Scientist: The target is the ribonuclease P protein component from Chromatiales: MVLYRPNDLDRPRLGLAIAKKCARRAVERNRLKRLARESFRRAYYRLPAVDIVVLCAQGAPQESNQRLFDVLERAWAHIGTSSCVES

The starting antibody Fv has a heavy chain (HC) and a light chain (LC), each numbered sequentially: VH: QVQLVQSGAEVKKPGASVKVSCKASGYTDTEYAMHWVRQAPGQRLEWMGDIDYEYDVPGYNQKFKGRVTITRDTSASTAYMELSSLRSEDTAVYYCARKHRFRIDSWGQGTLVTVSS VL: DIVMTQSPLSLPVTPGEPASISCRSRQSLVNSNGNIALAWYLQKPGQSPQLLIYKGSNRFSGVPDRFSGSGSGTDFTLKISRVEAEDVGVYYCFQYLRKPSTFGGGTKLEIK

Structure prediction before any mutation:
Amino acid sequence: MVLYRPNDLDRPRLGLAIAKKCARRAVERNRLKRLARESFRRAYYRLPAVDIVVLCAQGAPQESNQRLFDVLERAWAHIGTSSCVES
Amino acid sequence: QVQLVQSGAEVKKPGASVKVSCKASGYTDTEYAMHWVRQAPGQRLEWMGDIDYEYDVPGYNQKFKGRVTITRDTSASTAYMELSSLRSEDTAVYYCARKHRFRIDSWGQGTLVTVSS
Amino acid sequence: DIVMTQSPLSLPVTPGEPASISCRSRQSLVNSNGNIALAWYLQKPGQSPQLLIYKGSNRFSGVPDRFSGSGSGTDFTLKISRVEAEDVGVYYCFQYLRKPSTFGGGTKLEIK
């Protein structure tokens, strides 16, 4: 799950909230964090000036890397075409 | 004061590559970016690309179409710009420039790269 | 790419007199926060560029108050209220709203 809101900067920023109750093992949390960071880096210059938080959804640790990248890419695309603000 | 010191002038043949370094002193390099700008003789300033220091994300002017690579070495407080497949029209002074907060406010001394056959 | 057009290309000025430099962008430079993503630089002869104005009108630290920037979404002006000999050089406007960031063609300020 991806939340975002406009910031007062000229670049996007990424926050990660990968809770233990969603990914109990440290290796699972680190995997999800690495995937999110890499996906964000690939989308960086396509994103508006928003602060983004990536949350762990139920079942995310069991998804393949490709599936998680695909989900994240769709999320970045929605942010890039949206003027909506989520608080 | 922040200072940006660039590597020295270079003479290259067409088809070669050049790698210009930019060493920063007087600050940490977190939370800002390094930009690369060139100026051919008698021409306007031209933005080549940058690298964001928080996420290590380079961005490029598509005019250079994959010939430019921007990197940095955090431990040495140094950014690099490499331009490959050099042509005579790449003869220019190459600048690094630091973005702090919302502004590009410090520039290196410039590095002359001359491409001659 | 956002095309930036400056005028005049050359600006001879008598010391002590005002100078005005225009910059037009093909697209609005107002970002999502309402801030203007436009800067002005001076490149003195033989030197690296130096920042004068950012956000359209904010004077950078150490820049004399005889320099002022103004404008709206596509039309911008740099004014020098009283030109001094040290002000000679080439002035560039610069947009940083969209990448690739782009410079204007430059305005060469000279002393008559």
């Amino acid at each position: 799950m991806v939340l975002y809101r406009p910031n007062d900067l000229d670049r996007p920023r990424l926050g990660l909230a990968i809770a233990k109750k969603c990914a109990r093992r440290a290796v699972e949390r680190n995997r999800l964090k690495r995937l999110a960071r890499e996906s964000f880096r690939r989308a960086y210059y396509r994103l508006p000036a928003v602060d983004i938080v990536v949350l762990c959804a139920q079942g995310a640790p069991q998804e393949s890397n490709q599936r998680l990248f695909d989900v994240l890419e769709r999320a970045w695309a929605h942010i890039g075409t949206s003027s909506c603000v989520e608080s | 004061q922040v200072q940006l010191v660039q590597s020295g002038a270079e003479v290259k043949k067409p088809g070669a590559s050049v790698k210009v370094s930019c060493k920063a002193s007087g600050y940490t390099d977190t939370e800002y970016a390094m930009h690369w700008v060139r100026q051919a003789p008698g021409q306007r300033l031209e933005w080549m690309g940058d690298i964001d220091y928080e996420y290590d994300v380079p961005g490029y002017n598509q005019k250079f179409k994959g010939r430019v690579t921007i990197t940095r070495d955090t431990s040495a407080s140094t950014a690099y710009m490499e331009l490959s497949s050099l042509r005579s029209e790449d003869t220019a002074v190459y600048y690094c420039a630091r973005k702090h907060r919302f502004r590009i406010d410090s520039w290196g001394q410039g590095t002359l790269v001359t491409v001659s056959s | 790419d956002i095309v930036m057009t400056q005028s005049p290309l050359s600006l001879p000025v008598t010391p002590g007199e005002p100078a005005s430099i225009s910059c037009r962008s093909r697209q609005s430079l107002v970002n999502s926060n309402g801030n203007i993503a436009l800067a002005w630089y001076l490149q003195k002869p033989g030197q690296s560029p130096q920042l004068l104005i950012y956000k359209g009108s904010n004077r950078f630290s150490g820049v004399p108050d005889r320099f002022s920037g103004s404008g709206s979404g596509t039309d911008f002006t740099l004014k020098i209220s009283r030109v001094e000999a040290e002000d000679v050089g080439v002035y560039y406007c610069f947009q940083y709203l969209r990448k690739p960031s782009t410079f204007g063609g430059g305005t060469k300020l000279e002393i008559k």

All structures and binding outcomes here are computed predictions, not measurements.

What does HC F102->L do?

Colleague: Predicted binding is essentially unchanged. In CDR-H3, phenylalanine rests against target D8 and L9, while leucine rests against L9 and D10. Either hydrophobic side chain seems able to cover L9. With nothing gained, the starting design remains the parent sequence.

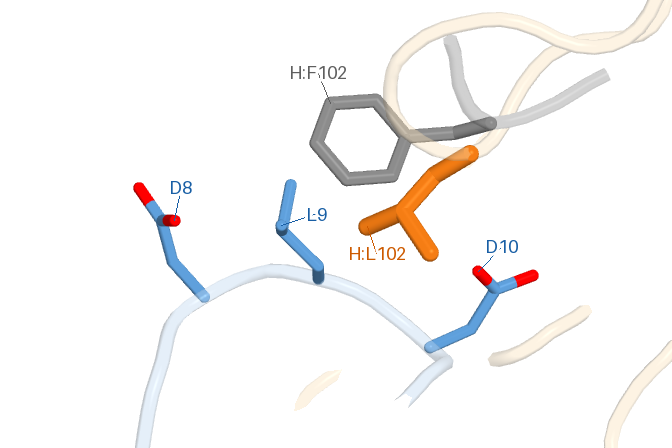
HC F102->L beside target D8, L9 and D10, with the old side chain gray, the new one orange and target residues blue. Only one of the repeated predictions is pictured each time, with dashes for its possible hydrogen bonds; the text follows the consensus of the predictions, so the two can differ.

Scientist: What about HC E54->L with HC D56->S?

Colleague: Predicted binding is much weaker, and the model cannot place the antibody reliably. In the parent's CDR-H2, E54 forms a salt bridge with target R11, and the backbone of D56 hydrogen-bonds to target R41. Removing two negative charges near arginines is a plausible cause, though the mutations aren't separated.

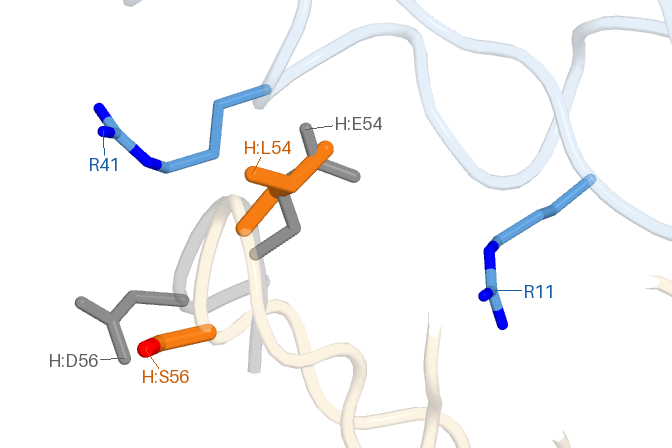
HC E54->L and HC D56->S with target R11 and R41.

Scientist: And LC Y96->F?

Colleague: It comes out ahead in the prediction and becomes the parent sequence. This CDR-L3 residue only grazes target D10, with or without its hydroxyl. Elsewhere, LC S32 gains a hydrogen bond to the backbone of target A49, and HC F102 loses contact with target D8. The local contacts don't explain the gain.

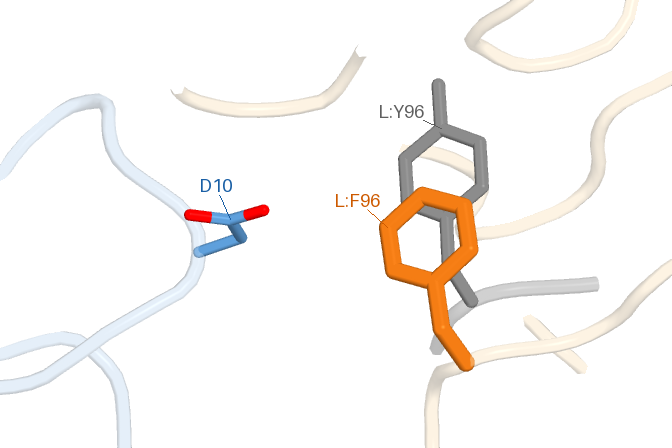
LC Y96->F near target D10.

Scientist: How does HC F102->K fare?

Colleague: Predicted affinity is lower, so F102 stays. The ring lies against target L9 and D10. Lysine still touches L9, and adds a salt bridge and a hydrogen bond to D8, the latter through that residue's backbone. However, HC R101 loses contact with L9, and LC S32 loses its bond to target A49. Since leucine is tolerated here, I infer that hydrophobic cover matters more than an extra charge pair.

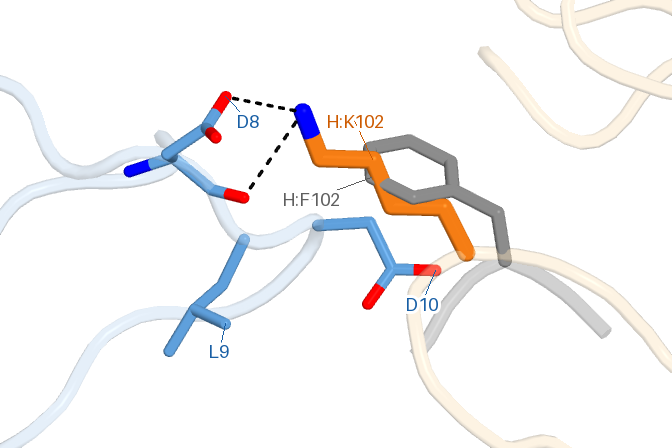
HC F102->K with target D8, L9 and D10.

Scientist: Suppose we combine HC Y55->H with LC F96->Y.

Colleague: That falls far behind in the prediction, with no dependable bound structure. In the parent, Y55 of CDR-H2 nestles among target R13, L14, F40 and Y44, and hydrogen-bonds to the backbone of L14. Histidine is smaller and more polar, so it probably fills that site poorly. The LC mutation also undoes the earlier gain, so histidine can't take all the blame.

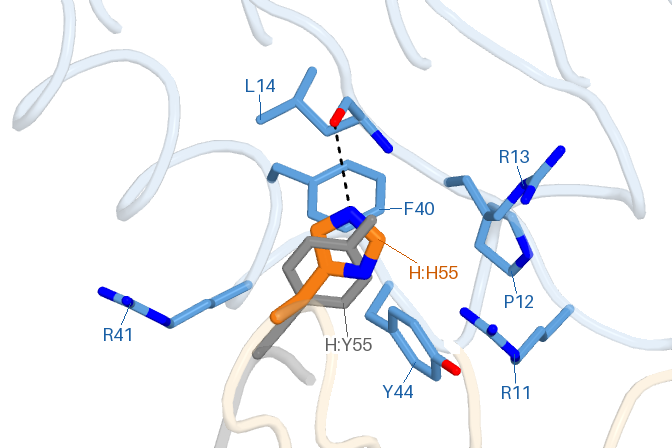
HC Y55->H among target residues including R13, L14, F40 and Y44.

Scientist: What happens with LC A37->F?

Colleague: Predicted binding is improved, and this step is carried forward. Alanine in CDR-L1 makes no consistent contact, whereas phenylalanine reaches target D10, presumably filling empty space. HC D50 also settles against target Y45. The gain comes even though the LC S32 bond to target A49 disappears and HC R101 approaches the like-charged target R13.

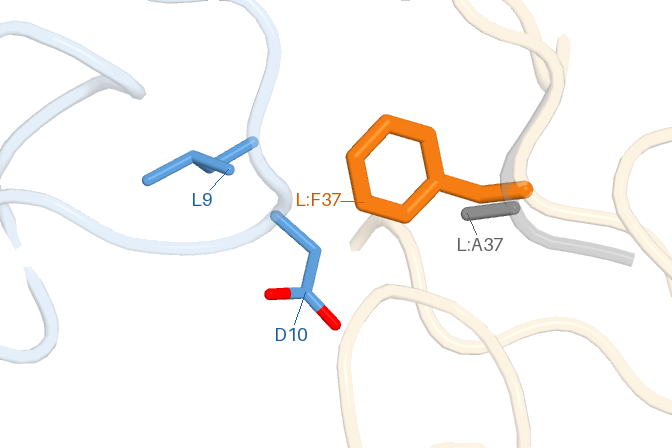
LC A37->F beside target L9 and D10.

Scientist: How about HC V57->I together with LC N31->W?

Colleague: Predicted binding is reduced, so neither is kept. Valine in CDR-H2 contacts target R41, Y44 and Y45, and its backbone hydrogen-bonds to Y45. Isoleucine retains only R41 and Y44. In CDR-L1, asparagine just brushes target A49, while tryptophan lies against P6, P48 and A49 and bonds to the A49 backbone.

The antibody shifts position. HC W47 and Y60 now meet target Y45, but HC D50 loses its hold on it, and HC R101 leaves target L9. The new contacts apparently don't repay the disturbance, whichever mutation causes it.

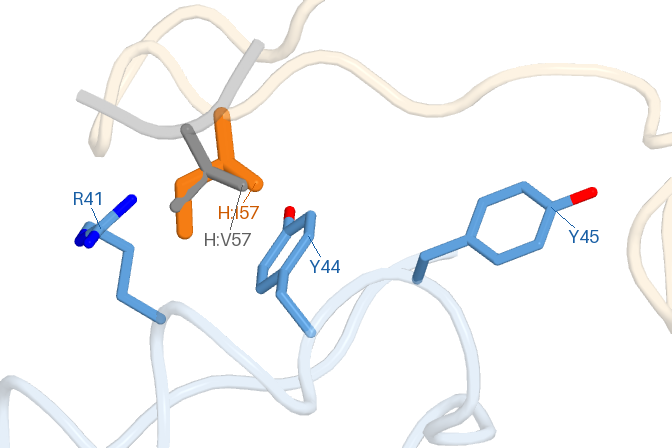
HC V57->I with target R41, Y44 and Y45.

Scientist: And HC V57->E with LC N35->A?

Colleague: The pair gives far lower predicted affinity and no trustworthy pose. Glutamate puts a charge where valine sits against two target tyrosines, which may be costly even with target R41 nearby. Alanine cannot make the side-chain hydrogen bond that N35 in CDR-L1 offers target D8. Either could contribute.

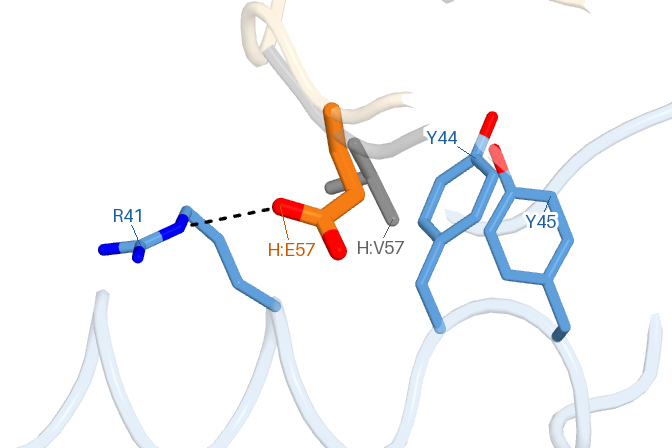
HC V57->E with target R41, Y44 and Y45.

Scientist: What comes of HC E31->D plus HC I51->S?

Colleague: Predicted binding is sharply reduced, and the docking is again uncertain. E31 in CDR-H1 only skims target R11, and I51 in CDR-H2 only skims target Y45, so direct contacts explain little. Isoleucine may support the loop from within in a way that small, polar serine cannot, but that is conjecture.

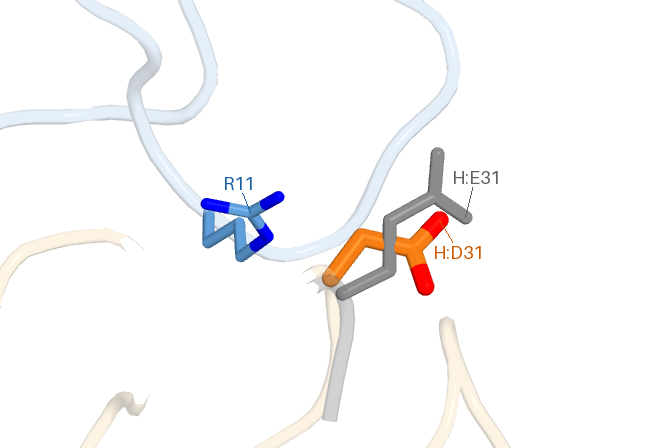
HC E31->D near target R11.

Scientist: Take HC R101->S with LC N35->V.

Colleague: They come out well behind in the prediction. R101 in CDR-H3 leans on target L9, although its charge is close to target R13. Serine removes that possible repulsion, but gives up L9 and hardly reaches target D10. Valine loses the N35 hydrogen bond to target D8. Backbone-mediated bonds from HC F102 to target D10 and from LC N33 to target A49 also go. Any electrostatic relief seems outweighed by the lost contacts.

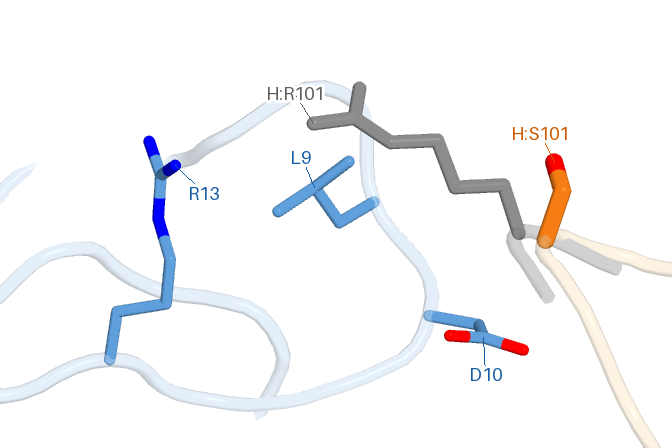
HC R101->S with target L9, D10 and R13.

Scientist: What do HC P58->A and LC K99->M do together?

Colleague: Predicted binding is stronger, and both enter the parent sequence. HC position 58, in CDR-H2, has only marginal contact with target Y45 either way. In CDR-L3, methionine lies against Y45 as lysine did, but without a charge, which may suit the aromatic ring better. The backbone of HC G59 also recovers a hydrogen bond to Y45 that the starting design had. Replacing proline might let the loop relax, but the credit belongs to the pair.

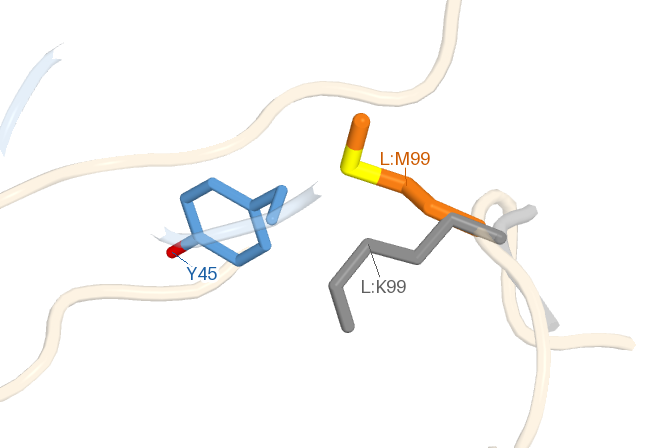
LC K99->M beside target Y45.

Scientist: And HC A33->T with HC I104->M?

Colleague: Predicted affinity is higher, so these are kept too. Threonine in CDR-H1 lightly touches target Y44, where alanine has no stable contact. Position 104 in CDR-H3 has no lasting target contact before or after. Better packing within the antibody is possible, but the interface shows no clear cause.

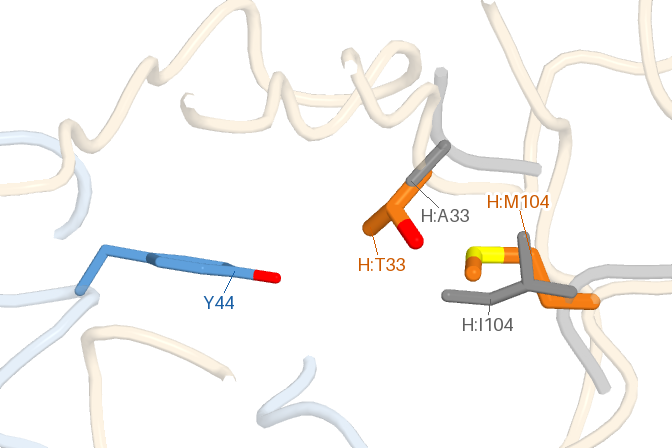
HC A33->T and HC I104->M, with target Y44.

Scientist: What about HC A58->L alone?

Colleague: Predicted binding is much weaker, with no convincing placement on the target. Alanine scarcely touches target Y45, but it sits between HC V57 and G59, whose backbones both bond to that tyrosine. Proline and alanine are both accommodated, so I suspect the longer leucine crowds or distorts this stretch.

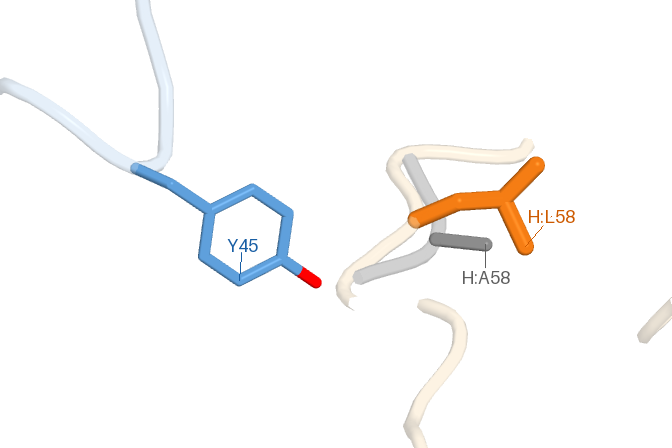
HC A58->L near target Y45, with the variant overlaid on the parent's pose.

Scientist: How do HC A58->V and HC G59->S fare?

Colleague: They land far behind the parent in the prediction. Valine, like alanine, only grazes target Y45. Serine presses against Y45 in place of glycine's backbone hydrogen bond, and the bond from the HC V57 backbone is lost too. Added bulk at either position may keep the main chain from approaching the tyrosine properly.

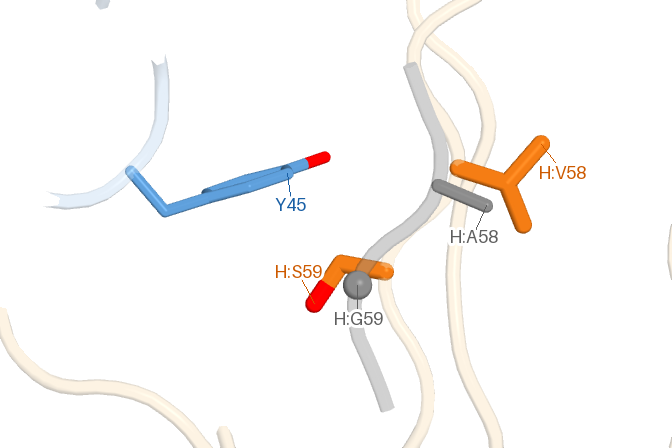
HC A58->V and HC G59->S beside target Y45.

Scientist: Consider HC Y55->M with LC N33->E.

Colleague: With those, predicted binding is weaker. Methionine preserves tyrosine's contacts with target R13, L14 and F40, but not its hydrogen bond to the L14 backbone. In CDR-L1, glutamate trades asparagine's bond to the backbone of target N7 for contact with P6, and brings a negative charge near target D8. HC V57 also moves off target Y45 and onto F40. Lost hydrogen bonds and charge repulsion could both matter.

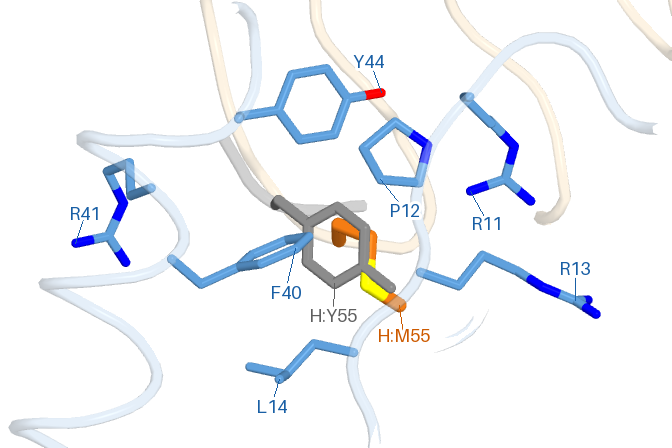
HC Y55->M among target residues including R13, L14, F40 and Y44.

Scientist: And HC V57->Y with LC N35->Y?

Colleague: Predicted affinity is much lower. HC Y57 keeps the backbone bond to target Y45, but its side chain meets F40, R41 and Y44 and no longer Y45. Nearby, HC Y55 loses its packing against target L14. LC Y35 touches target D8 without asparagine's hydrogen bond. One or both rings may be too large for their sites.

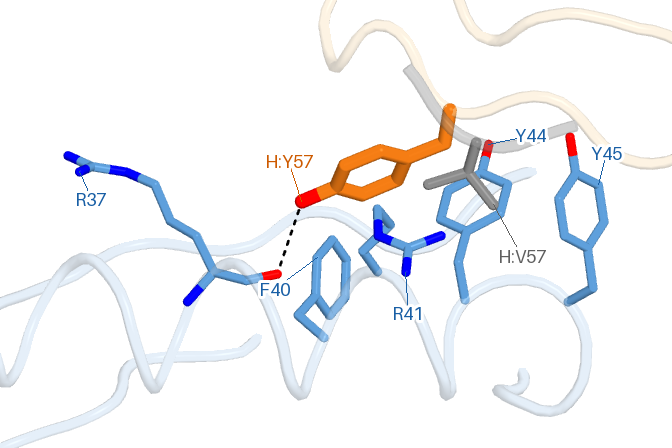
HC V57->Y with target R37, F40, R41, Y44 and Y45.

Scientist: What about HC G59->L with LC F37->L?

Colleague: Predicted binding is greatly reduced, and the parent sequence stands. HC L59 contacts target Y45, but the backbone hydrogen bond vanishes, as it does with serine, and LC M99 loses its contact with Y45. LC L37 no longer holds target D10. HC F102 picks up target D8, which evidently doesn't compensate.

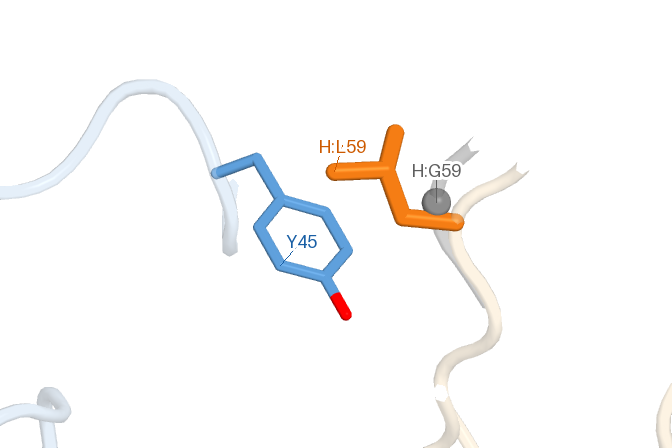
HC G59->L beside target Y45.

Scientist: Which design is best overall?

Colleague: The one carrying HC A33->T, P58->A and I104->M with LC A37->F, Y96->F and K99->M. Its predicted binding is much stronger than the starting design's, and its interface is modelled with confidence.

Its sequences are: VH: QVQLVQSGAEVKKPGASVKVSCKASGYTDTEYTMHWVRQAPGQRLEWMGDIDYEYDVAGYNQKFKGRVTITRDTSASTAYMELSSLRSEDTAVYYCARKHRFRMDSWGQGTLVTVSS VL: DIVMTQSPLSLPVTPGEPASISCRSRQSLVNSNGNIFLAWYLQKPGQSPQLLIYKGSNRFSGVPDRFSGSGSGTDFTLKISRVEAEDVGVYYCFQFLRMPSTFGGGTKLEIK

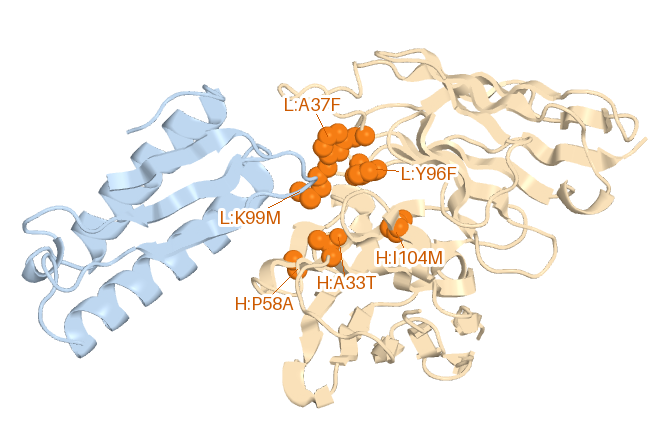
The whole final complex, with the target pale blue, the antibody pale orange and side chains that differ from the start as orange spheres.

Scientist: So what does this target want from a binder?

Colleague: The predictions favor a close fit on two surfaces. On the helix bearing target F40, R41, Y44 and Y45, and the adjacent R13 and L14, they favor a tyrosine at HC 55 that both packs and hydrogen-bonds, followed by compact residues: valine at 57, alanine at 58 and glycine at 59. Target Y45 takes hydrogen bonds from that backbone and from HC D50, with uncharged LC M99 alongside.

Around the target loop from N7 to R11, they favor hydrophobic cover from phenylalanine or leucine at HC 102 and phenylalanine at LC 37, with HC R101 against L9. Asparagines at LC 33 and 35 supply hydrogen bonds to N7 and D8. Opposite charges complete the modelled interface: HC D52 and E54 pair with target R11, HC E31 with target R13, and HC K99 with target D10.

The predictions argue against bulk at HC 57 to 59, lysine at HC 102, removing the acidic residues of CDR-H2, and trading hydrogen bonds for mere contact, although much of that evidence comes from paired mutations.